# A nanobody against a HicB family protein

The target is a putative RNase H-like HicB family nuclease from Bacillota, possibly a single domain of it.

Target sequence: MAIRRFTAAIAREGKWYVARSLEVEVTSQGETLEEALTNLKEALELYFEDEKIPENFQTPIIAPLEVNICNG

Starting nanobody: QVQLQESGGGLVQAGGSLRLSCAASGSDFSIKHTGWYRQAPGKQRELLASIRSDGRIKYADSVKDRFTISRDNAKNTVYLQINSLKPEDTAVYYCNSLLVSDSGEGFLYWGQGTQVTVSS

The two are predicted to dock like this:
Amino acid sequence: MAIRRFTAAIAREGKWYVARSLEVEVTSQGETLEEALTNLKEALELYFEDEKIPENFQTPIIAPLEVNICNG
Amino acid sequence: QVQLQESGGGLVQAGGSLRLSCAASGSDFSIKHTGWYRQAPGKQRELLASIRSDGRIKYADSVKDRFTISRDNAKNTVYLQINSLKPEDTAVYYCNSLLVSDSGEGFLYWGQGTQVTVSS
């Protein structure tokens, strides 16, 4: 058993906090931030149960962008 | 987009049986794991049984001889047969399922719960 670090991106969607892992496309949700993260942890553990976790996935970089949005 | 729907709860006399269903809507996912849980008022949610896509099944010792989990992959549905019910089994029963798309994306959902009430 090894501890592996994952990065979660979280957004509010109505009453839900939706948590998505950035290293792999795994998503969960909860009515609080803590619940959403707890559920995402469980989802990742179930997702990788009996699987070989890739040794080389990269730590994501979080960067803000400013984009000029024009009318089509 | 995907929802889990529990059904099959209700009021039943002690010694009776119910069959709970956990159905996933959507055709573009497969179920990798489903767990059945229950929560009585004032208590923590407890895991009762789980089934994985490879056929592995686990039961909590408290229900091992009375509950049976099974699945119907064509219907994206997992069942929990609950037999020899006791008043102590009164609780809201929940399922969760880890769904995986053809592209390997995972989604863990919880159902809303179905009430089981066992009268003495």
């Amino acid at each position: 058993m090894a501890i592996r670090r994952f990065t979660a991106a979280i957004a509010r969607e109505g009453k839900w906090y939706v948590a998505r892992s950035l290293e792999v496309e795994v998503t969960s949700q909860g009515e609080t931030l803590e619940e959403a993260l707890t559920n995402l942890k469980e989802a990742l553990e179930l997702y990788f149960e009996d699987e070989k976790i890739p040794e080389n996935f990269q730590t994501p970089i979080i960067a803000p962008l400013e984009v000029n949005i024009c009318n089509g | 987009q995907v929802q889990l729907q529990e059904s099959g709860g209700g009021l039943v006399q002690a010694g009776g049986s119910l069959r709970l269903s956990c159905a996933a809507s959507g055709s573009d996912f497969s179920i990798k794991h489903t767990g059945w849980y229950r929560q009585a008022p004032g208590k923590q949610r407890e895991l009762l049984a789980s089934i994985r896509s490879d056929g592995r099944i686990k039961y909590a010792d408290s229900v091992k001889d009375r509950f049976t989990i099974s699945r119907d992959n064509a219907k994206n549905t997992v069942y929990l047969q609950i037999n020899s019910l006791k008043p102590e089994d009164t609780a809201v029963y929940y399922c969760n399922s880890l769904l995986v798309s053809d592209s390997g994306e995972g989604f863990l959902y919880w159902g809303q719960g179905t009430q089981v009430t066992v009268s003495s």

The target site combines a strand, Val26 to Gln29, with a helix that presents Ala43, Leu46 and Tyr47 among the acidic Glu42, Glu49 and Asp50. Glu25 and Glu51 lie in adjoining loops. The starting nanobody, our first working design, lays CDR3 along the strand while CDR1 and CDR2 meet the helix end. Numbering is sequential along each chain.

All structures and outcomes are computed rather than measured, each effect coming from a comparison of predicted interfaces.

## Arg52 to glycine, Phe107 to glutamate, Leu108 to valine

If the binder is edited by arginine 52 to glycine, phenylalanine 107 to glutamate and leucine 108 to valine, it is predicted to bind far less strongly. No reliable pose emerges. The mutations remove a CDR2 salt bridge to target Glu49 and alter CDR3 side chains resting on target Thr27, Glu42 and Ala43, so the blame cannot be apportioned.

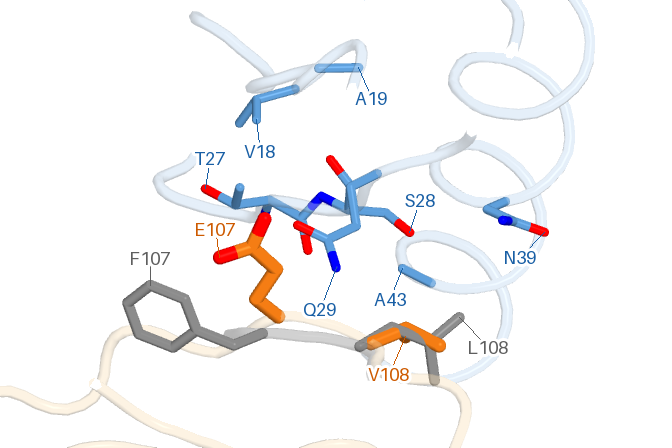
Leucine 108 to valine and phenylalanine 107 to glutamate, overlaid on the earlier pose near target Thr27 and Ala43, with old side chains gray, new ones orange and target residues blue. The close-ups each come from a single predicted structure, whose polar contacts are dashed; the description keeps to bonds found in a majority of the models.

## Gly106 to tryptophan, Leu108 to threonine

The glycine 106 to tryptophan, leucine 108 to threonine mutant shows poorer predicted binding. Both original residues pair with the target's backbone at Thr27. The mutant's placement is uncertain, but the bulky indole or the loss of leucine's nonpolar surface could disturb that pairing.

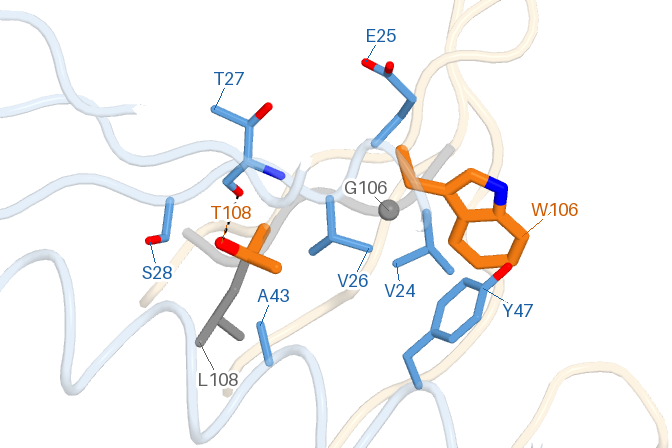
Leucine 108 to threonine and glycine 106 to tryptophan, near target Glu25, Thr27 and Tyr47.

## Arg56 to threonine, Lys58 to proline, Gly106 to alanine

Under arginine 56 to threonine, lysine 58 to proline and glycine 106 to alanine, predicted affinity hardly moves. CDR2 gives up Arg56's salt bridges to target Glu49 and Asp50 and a marginal Lys58 contact. Ala106 keeps the backbone pairing and reaches target Tyr47, perhaps compensating, although binder Val100 and Gly104 let go of that residue.

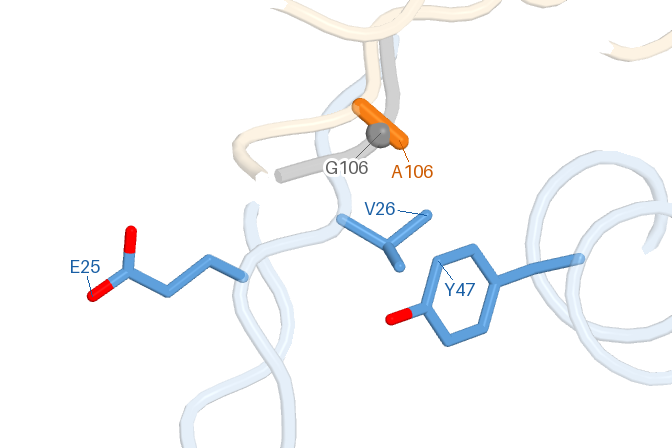
Glycine 106 to alanine, near target Glu25, Val26 and Tyr47.

## His33 to proline, Arg56 to glutamate

With histidine 33 to proline and arginine 56 to glutamate, the binder is expected to bind much less strongly. His33 of CDR1 originally rests on target Leu46. The mutant cannot be placed confidently; proline may distort CDR1, and glutamate may repel the acids that Arg56 attracts.

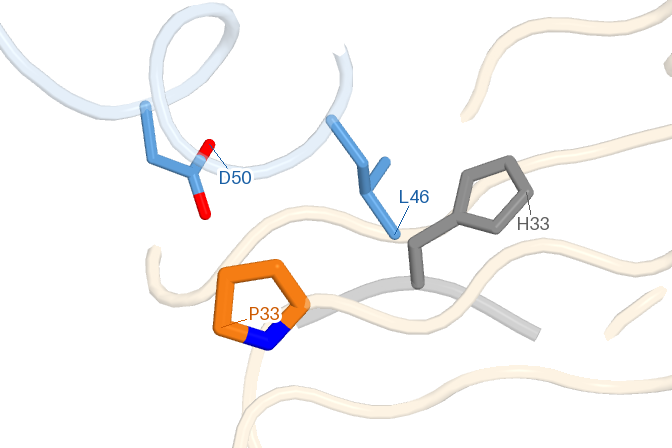
Histidine 33 to proline, near target Leu46 and Asp50.

## Lys32 to tyrosine

The lysine 32 to tyrosine mutant shows poorer computed binding. In CDR1, Lys32 forms a salt bridge with target Glu51 and hydrogen-bonds to the backbone of target Tyr47. Losing these links plausibly explains why this mutant has no settled pose.

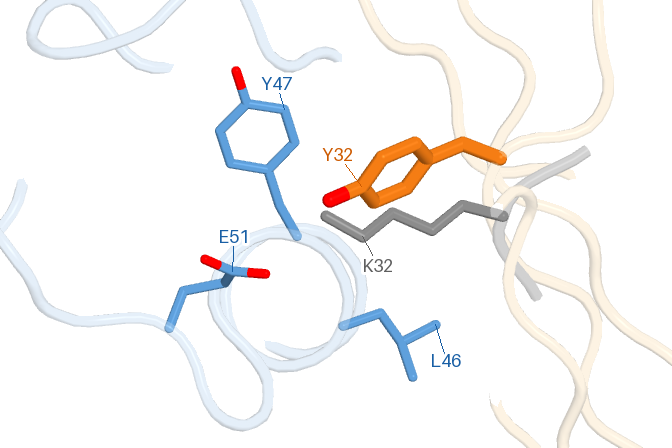
Lysine 32 to tyrosine, near target Tyr47 and Glu51.

## Phe107 to tyrosine, Leu108 to valine

Under phenylalanine 107 to tyrosine and leucine 108 to valine, predicted affinity moves sharply downward. The pose is unreliable. Valine may be too short to cover target Glu42 and Ala43 as leucine does, though neither mutation is isolated.

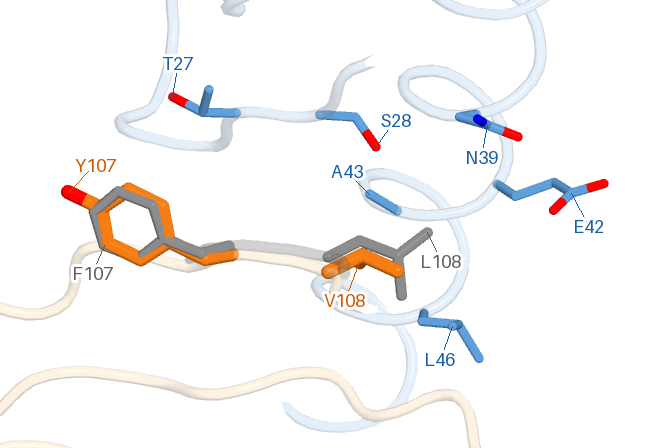
Leucine 108 to valine and phenylalanine 107 to tyrosine, near target Thr27, Glu42 and Ala43.

## Asn96 to arginine

Edited by asparagine 96 to arginine, the binder is predicted to bind about as strongly. Asn96 of CDR3 only grazes target Glu42, whereas arginine forms a salt bridge with it and a hydrogen bond to target Asn39. The cost of desolvating the charges may cancel the gain. The working design stays unchanged.

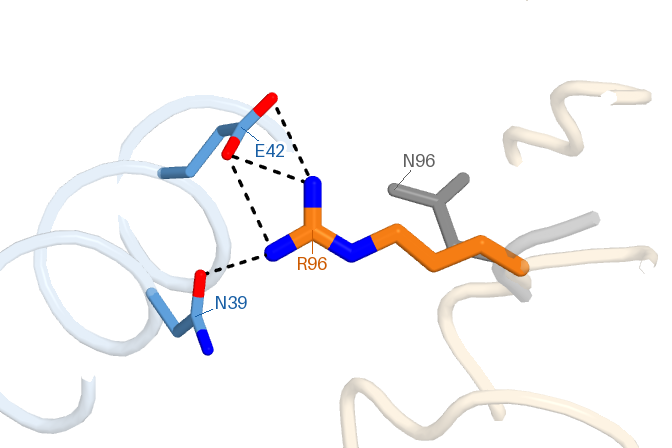
Asparagine 96 to arginine, near target Asn39 and Glu42.

## Phe107 to threonine

The phenylalanine 107 to threonine mutant shows poorer modelled binding. Without the ring that lies against target Thr27, no dependable pose is found, suggesting that a broad side chain helps seat CDR3 on the strand.

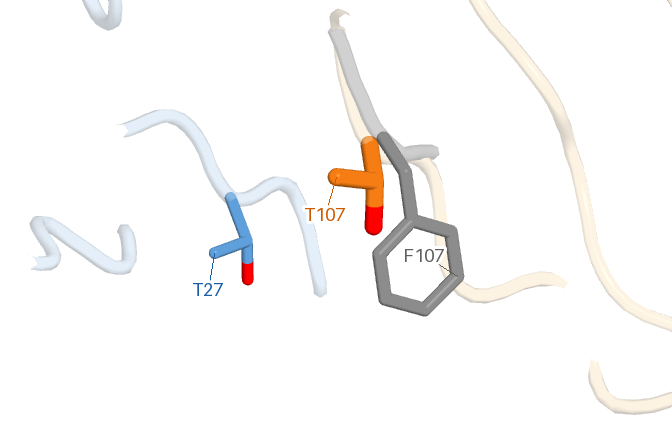
Phenylalanine 107 to threonine, near target Thr27.

## Lys32 to tyrosine, Asp54 to serine, Leu108 to tyrosine

Under lysine 32 to tyrosine, aspartate 54 to serine and leucine 108 to tyrosine, predicted affinity moves upward. Tyr108 keeps leucine's contacts, extends to target Asn39 and Leu46, and hydrogen-bonds to target Glu42 and Ser28. Ser54 removes a negative CDR2 charge beside target Asp50. Tyr32 loses lysine's links and is unfavorable alone, so the gain probably comes from one or both of its companions. All three enter the working design.

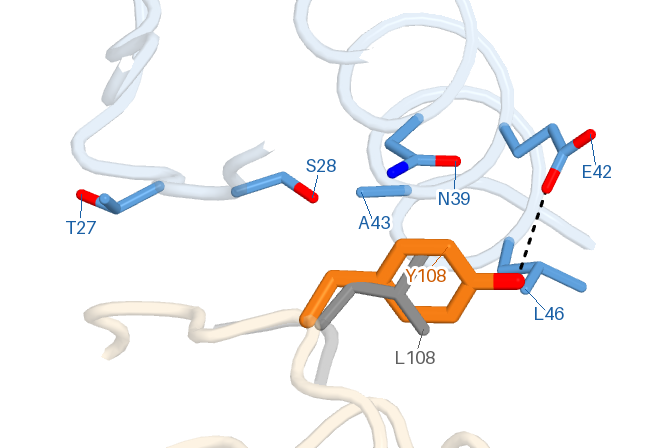
Leucine 108 to tyrosine, near target Asn39, Glu42 and Leu46.

## Gly106 to phenylalanine, Phe107 to tyrosine

If this design takes glycine 106 to phenylalanine and phenylalanine 107 to tyrosine, it is expected to bind more strongly. Phe106 retains the backbone pairing and sets a ring against target Val26 and Tyr47, plausibly burying more nonpolar surface, while Tyr107 stays on target Thr27. Binder Val100 leaves Tyr47, and binder Arg52 trades some contact with target Glu49 for a salt bridge to Asp50. Both mutations are kept.

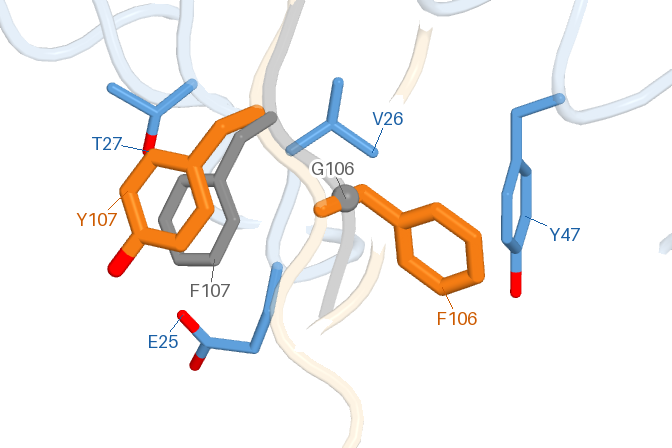
Glycine 106 to phenylalanine and phenylalanine 107 to tyrosine, near target Val26, Thr27 and Tyr47.

## Phe106 to alanine

The phenylalanine 106 to alanine mutant shows far poorer predicted binding. Alanine touches the same target residues, but a methyl group presumably buries much less of Val26 and Tyr47. Despite new contacts elsewhere in CDR3, binder Arg52 loses its bond to target Leu46, and Arg56 its bridge to target Asp50. Phe106 stays.

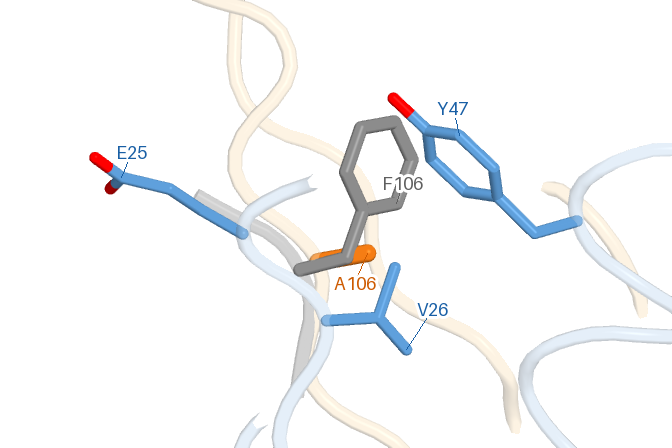
Phenylalanine 106 to alanine, near target Val26 and Tyr47.

## His33 to tyrosine

Under histidine 33 to tyrosine, computed affinity rises. Either ring rests on target Leu46; binder Arg52 regains packing against target Glu49, while binder Leu98 leaves Leu46. The larger ring may cover that leucine better, though the contacts do not settle the matter. Tyr33 joins the working design.

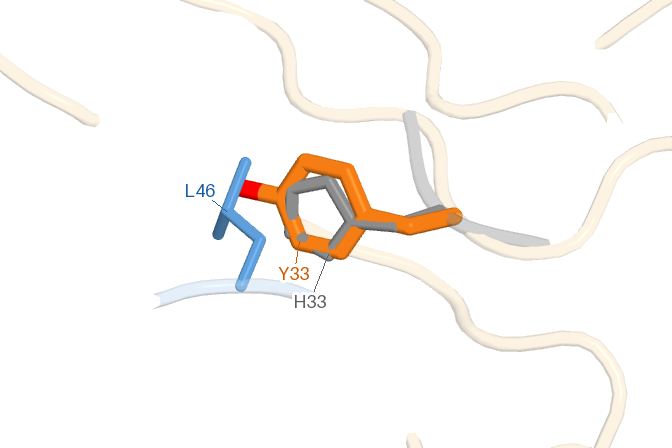
Histidine 33 to tyrosine, near target Leu46.

## Leu98 to tyrosine, Tyr108 to phenylalanine

With leucine 98 to tyrosine and tyrosine 108 to phenylalanine, the binder is predicted to bind far less strongly. Its position becomes uncertain. Phe108 lacks the hydroxyl that can bond to target Glu42, and Tyr98 may crowd the space that leucine fills in CDR3 beside target Tyr47.

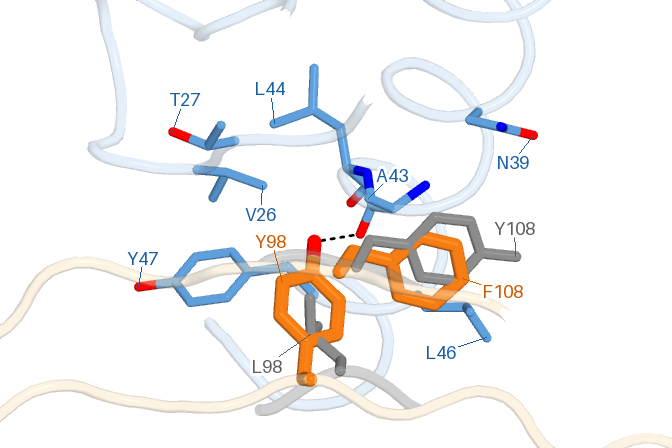
Tyrosine 108 to phenylalanine and leucine 98 to tyrosine, near target Ala43, Leu46 and Tyr47.

## Tyr33 to isoleucine, Arg56 to asparagine

The tyrosine 33 to isoleucine, arginine 56 to asparagine mutant shows much poorer modelled binding. Ile33 still meets target Leu46, while Asn56 replaces two salt bridges with a hydrogen bond to target Asp50. Binder Tyr32 and Arg52 also lose packing. Since an earlier mutant tolerates losing Arg56, the missing ring may contribute.

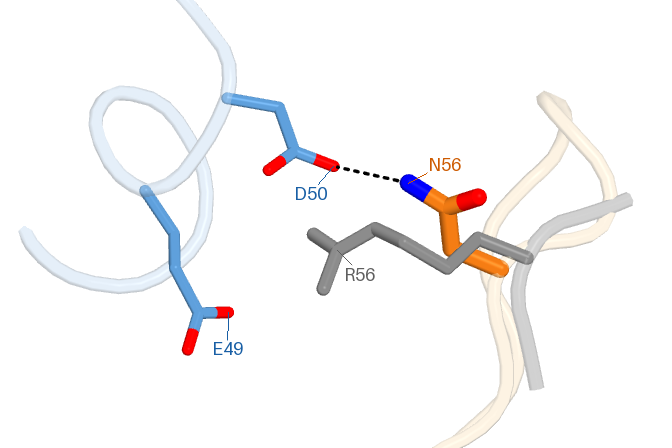
Arginine 56 to asparagine, near target Glu49 and Asp50.

## Tyr32 to glutamate, Asn96 to serine

Under tyrosine 32 to glutamate and asparagine 96 to serine, predicted affinity stays about level. Tyr32 by now touches and hydrogen-bonds to target Glu51, and Asn96 brushes target Leu46. Neither replacement holds a lasting contact, so both positions appear peripheral here. Neither mutation is kept.

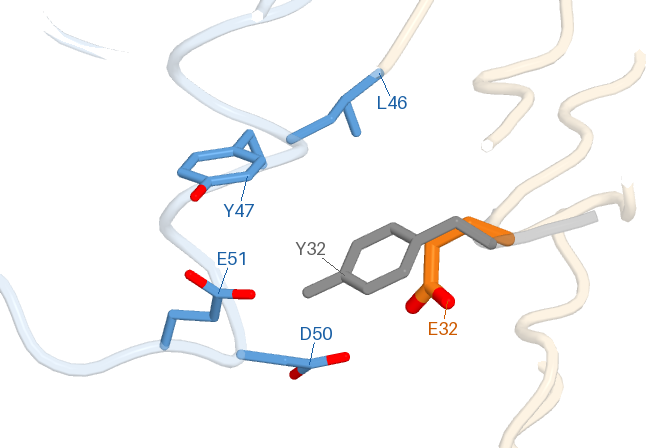
Tyrosine 32 to glutamate, near target Asp50 and Glu51.

## Arg52 to lysine, Leu98 to phenylalanine

Edited by arginine 52 to lysine and leucine 98 to phenylalanine, the binder is expected to bind far less strongly. Lys52 keeps both salt bridges but loses arginine's packing and its bond to the backbone of target Leu46, while binder Arg56 loses target Glu49. Phe98 touches more of the target, adding Val26, Ala43 and Leu46, yet may wedge the surfaces apart. Either mutation could be responsible.

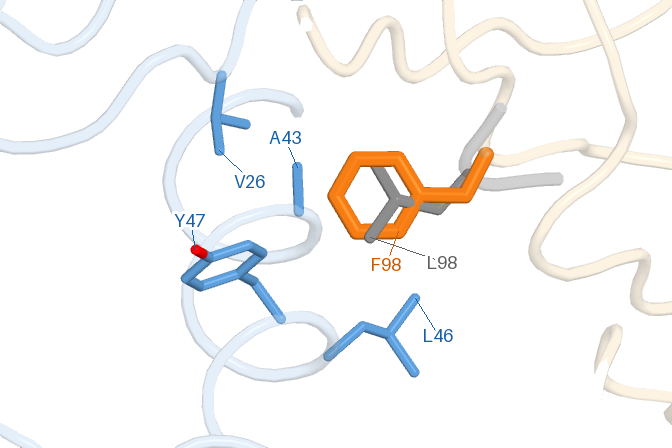
Leucine 98 to phenylalanine, near target Val26, Ala43, Leu46 and Tyr47.

## The resulting design

The best design carries Tyr32, Tyr33, Ser54, Phe106, Tyr107 and Tyr108. Its predicted binding is far better than the starting nanobody's, and its interface is modelled with moderate confidence.

Final sequence: QVQLQESGGGLVQAGGSLRLSCAASGSDFSIYYTGWYRQAPGKQRELLASIRSSGRIKYADSVKDRFTISRDNAKNTVYLQINSLKPEDTAVYYCNSLLVSDSGEFYYYWGQGTQVTVSS

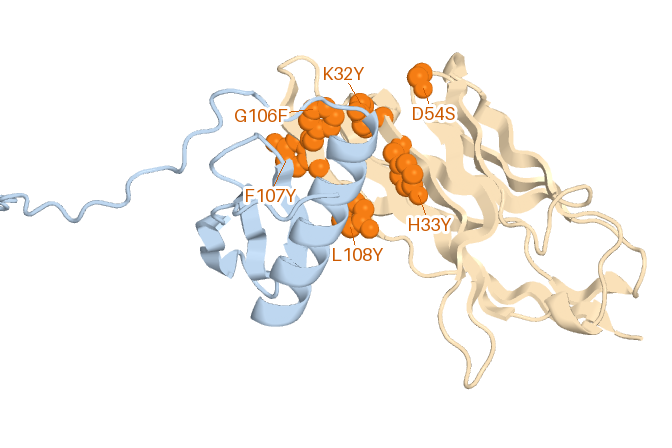
The final complex, with the target pale blue, the binder pale orange and side chains that differ from the start as orange spheres.

## What the target wants

The predictions favor a CDR3 that pairs its backbone with target Glu25 and Thr27 and carries aromatic side chains: Phe106 against target Val26 and Tyr47, a ring at 107 over Thr27, and Tyr108 across the helix to Glu42. In CDR1 they favor Tyr33 on target Leu46. Single mutations support binder positions 33, 106 and 107, whereas the evidence for 108 comes from combinations.

More tentatively, they favor a positive CDR2 facing target Glu49 and Asp50, with arginines at 52 and 56 and a neutral residue at 54. They argue against small side chains at binder positions 106 to 108 and, from combined mutations only, against rings at 98, replacing Arg52, or placing acids opposite the acidic end of the helix.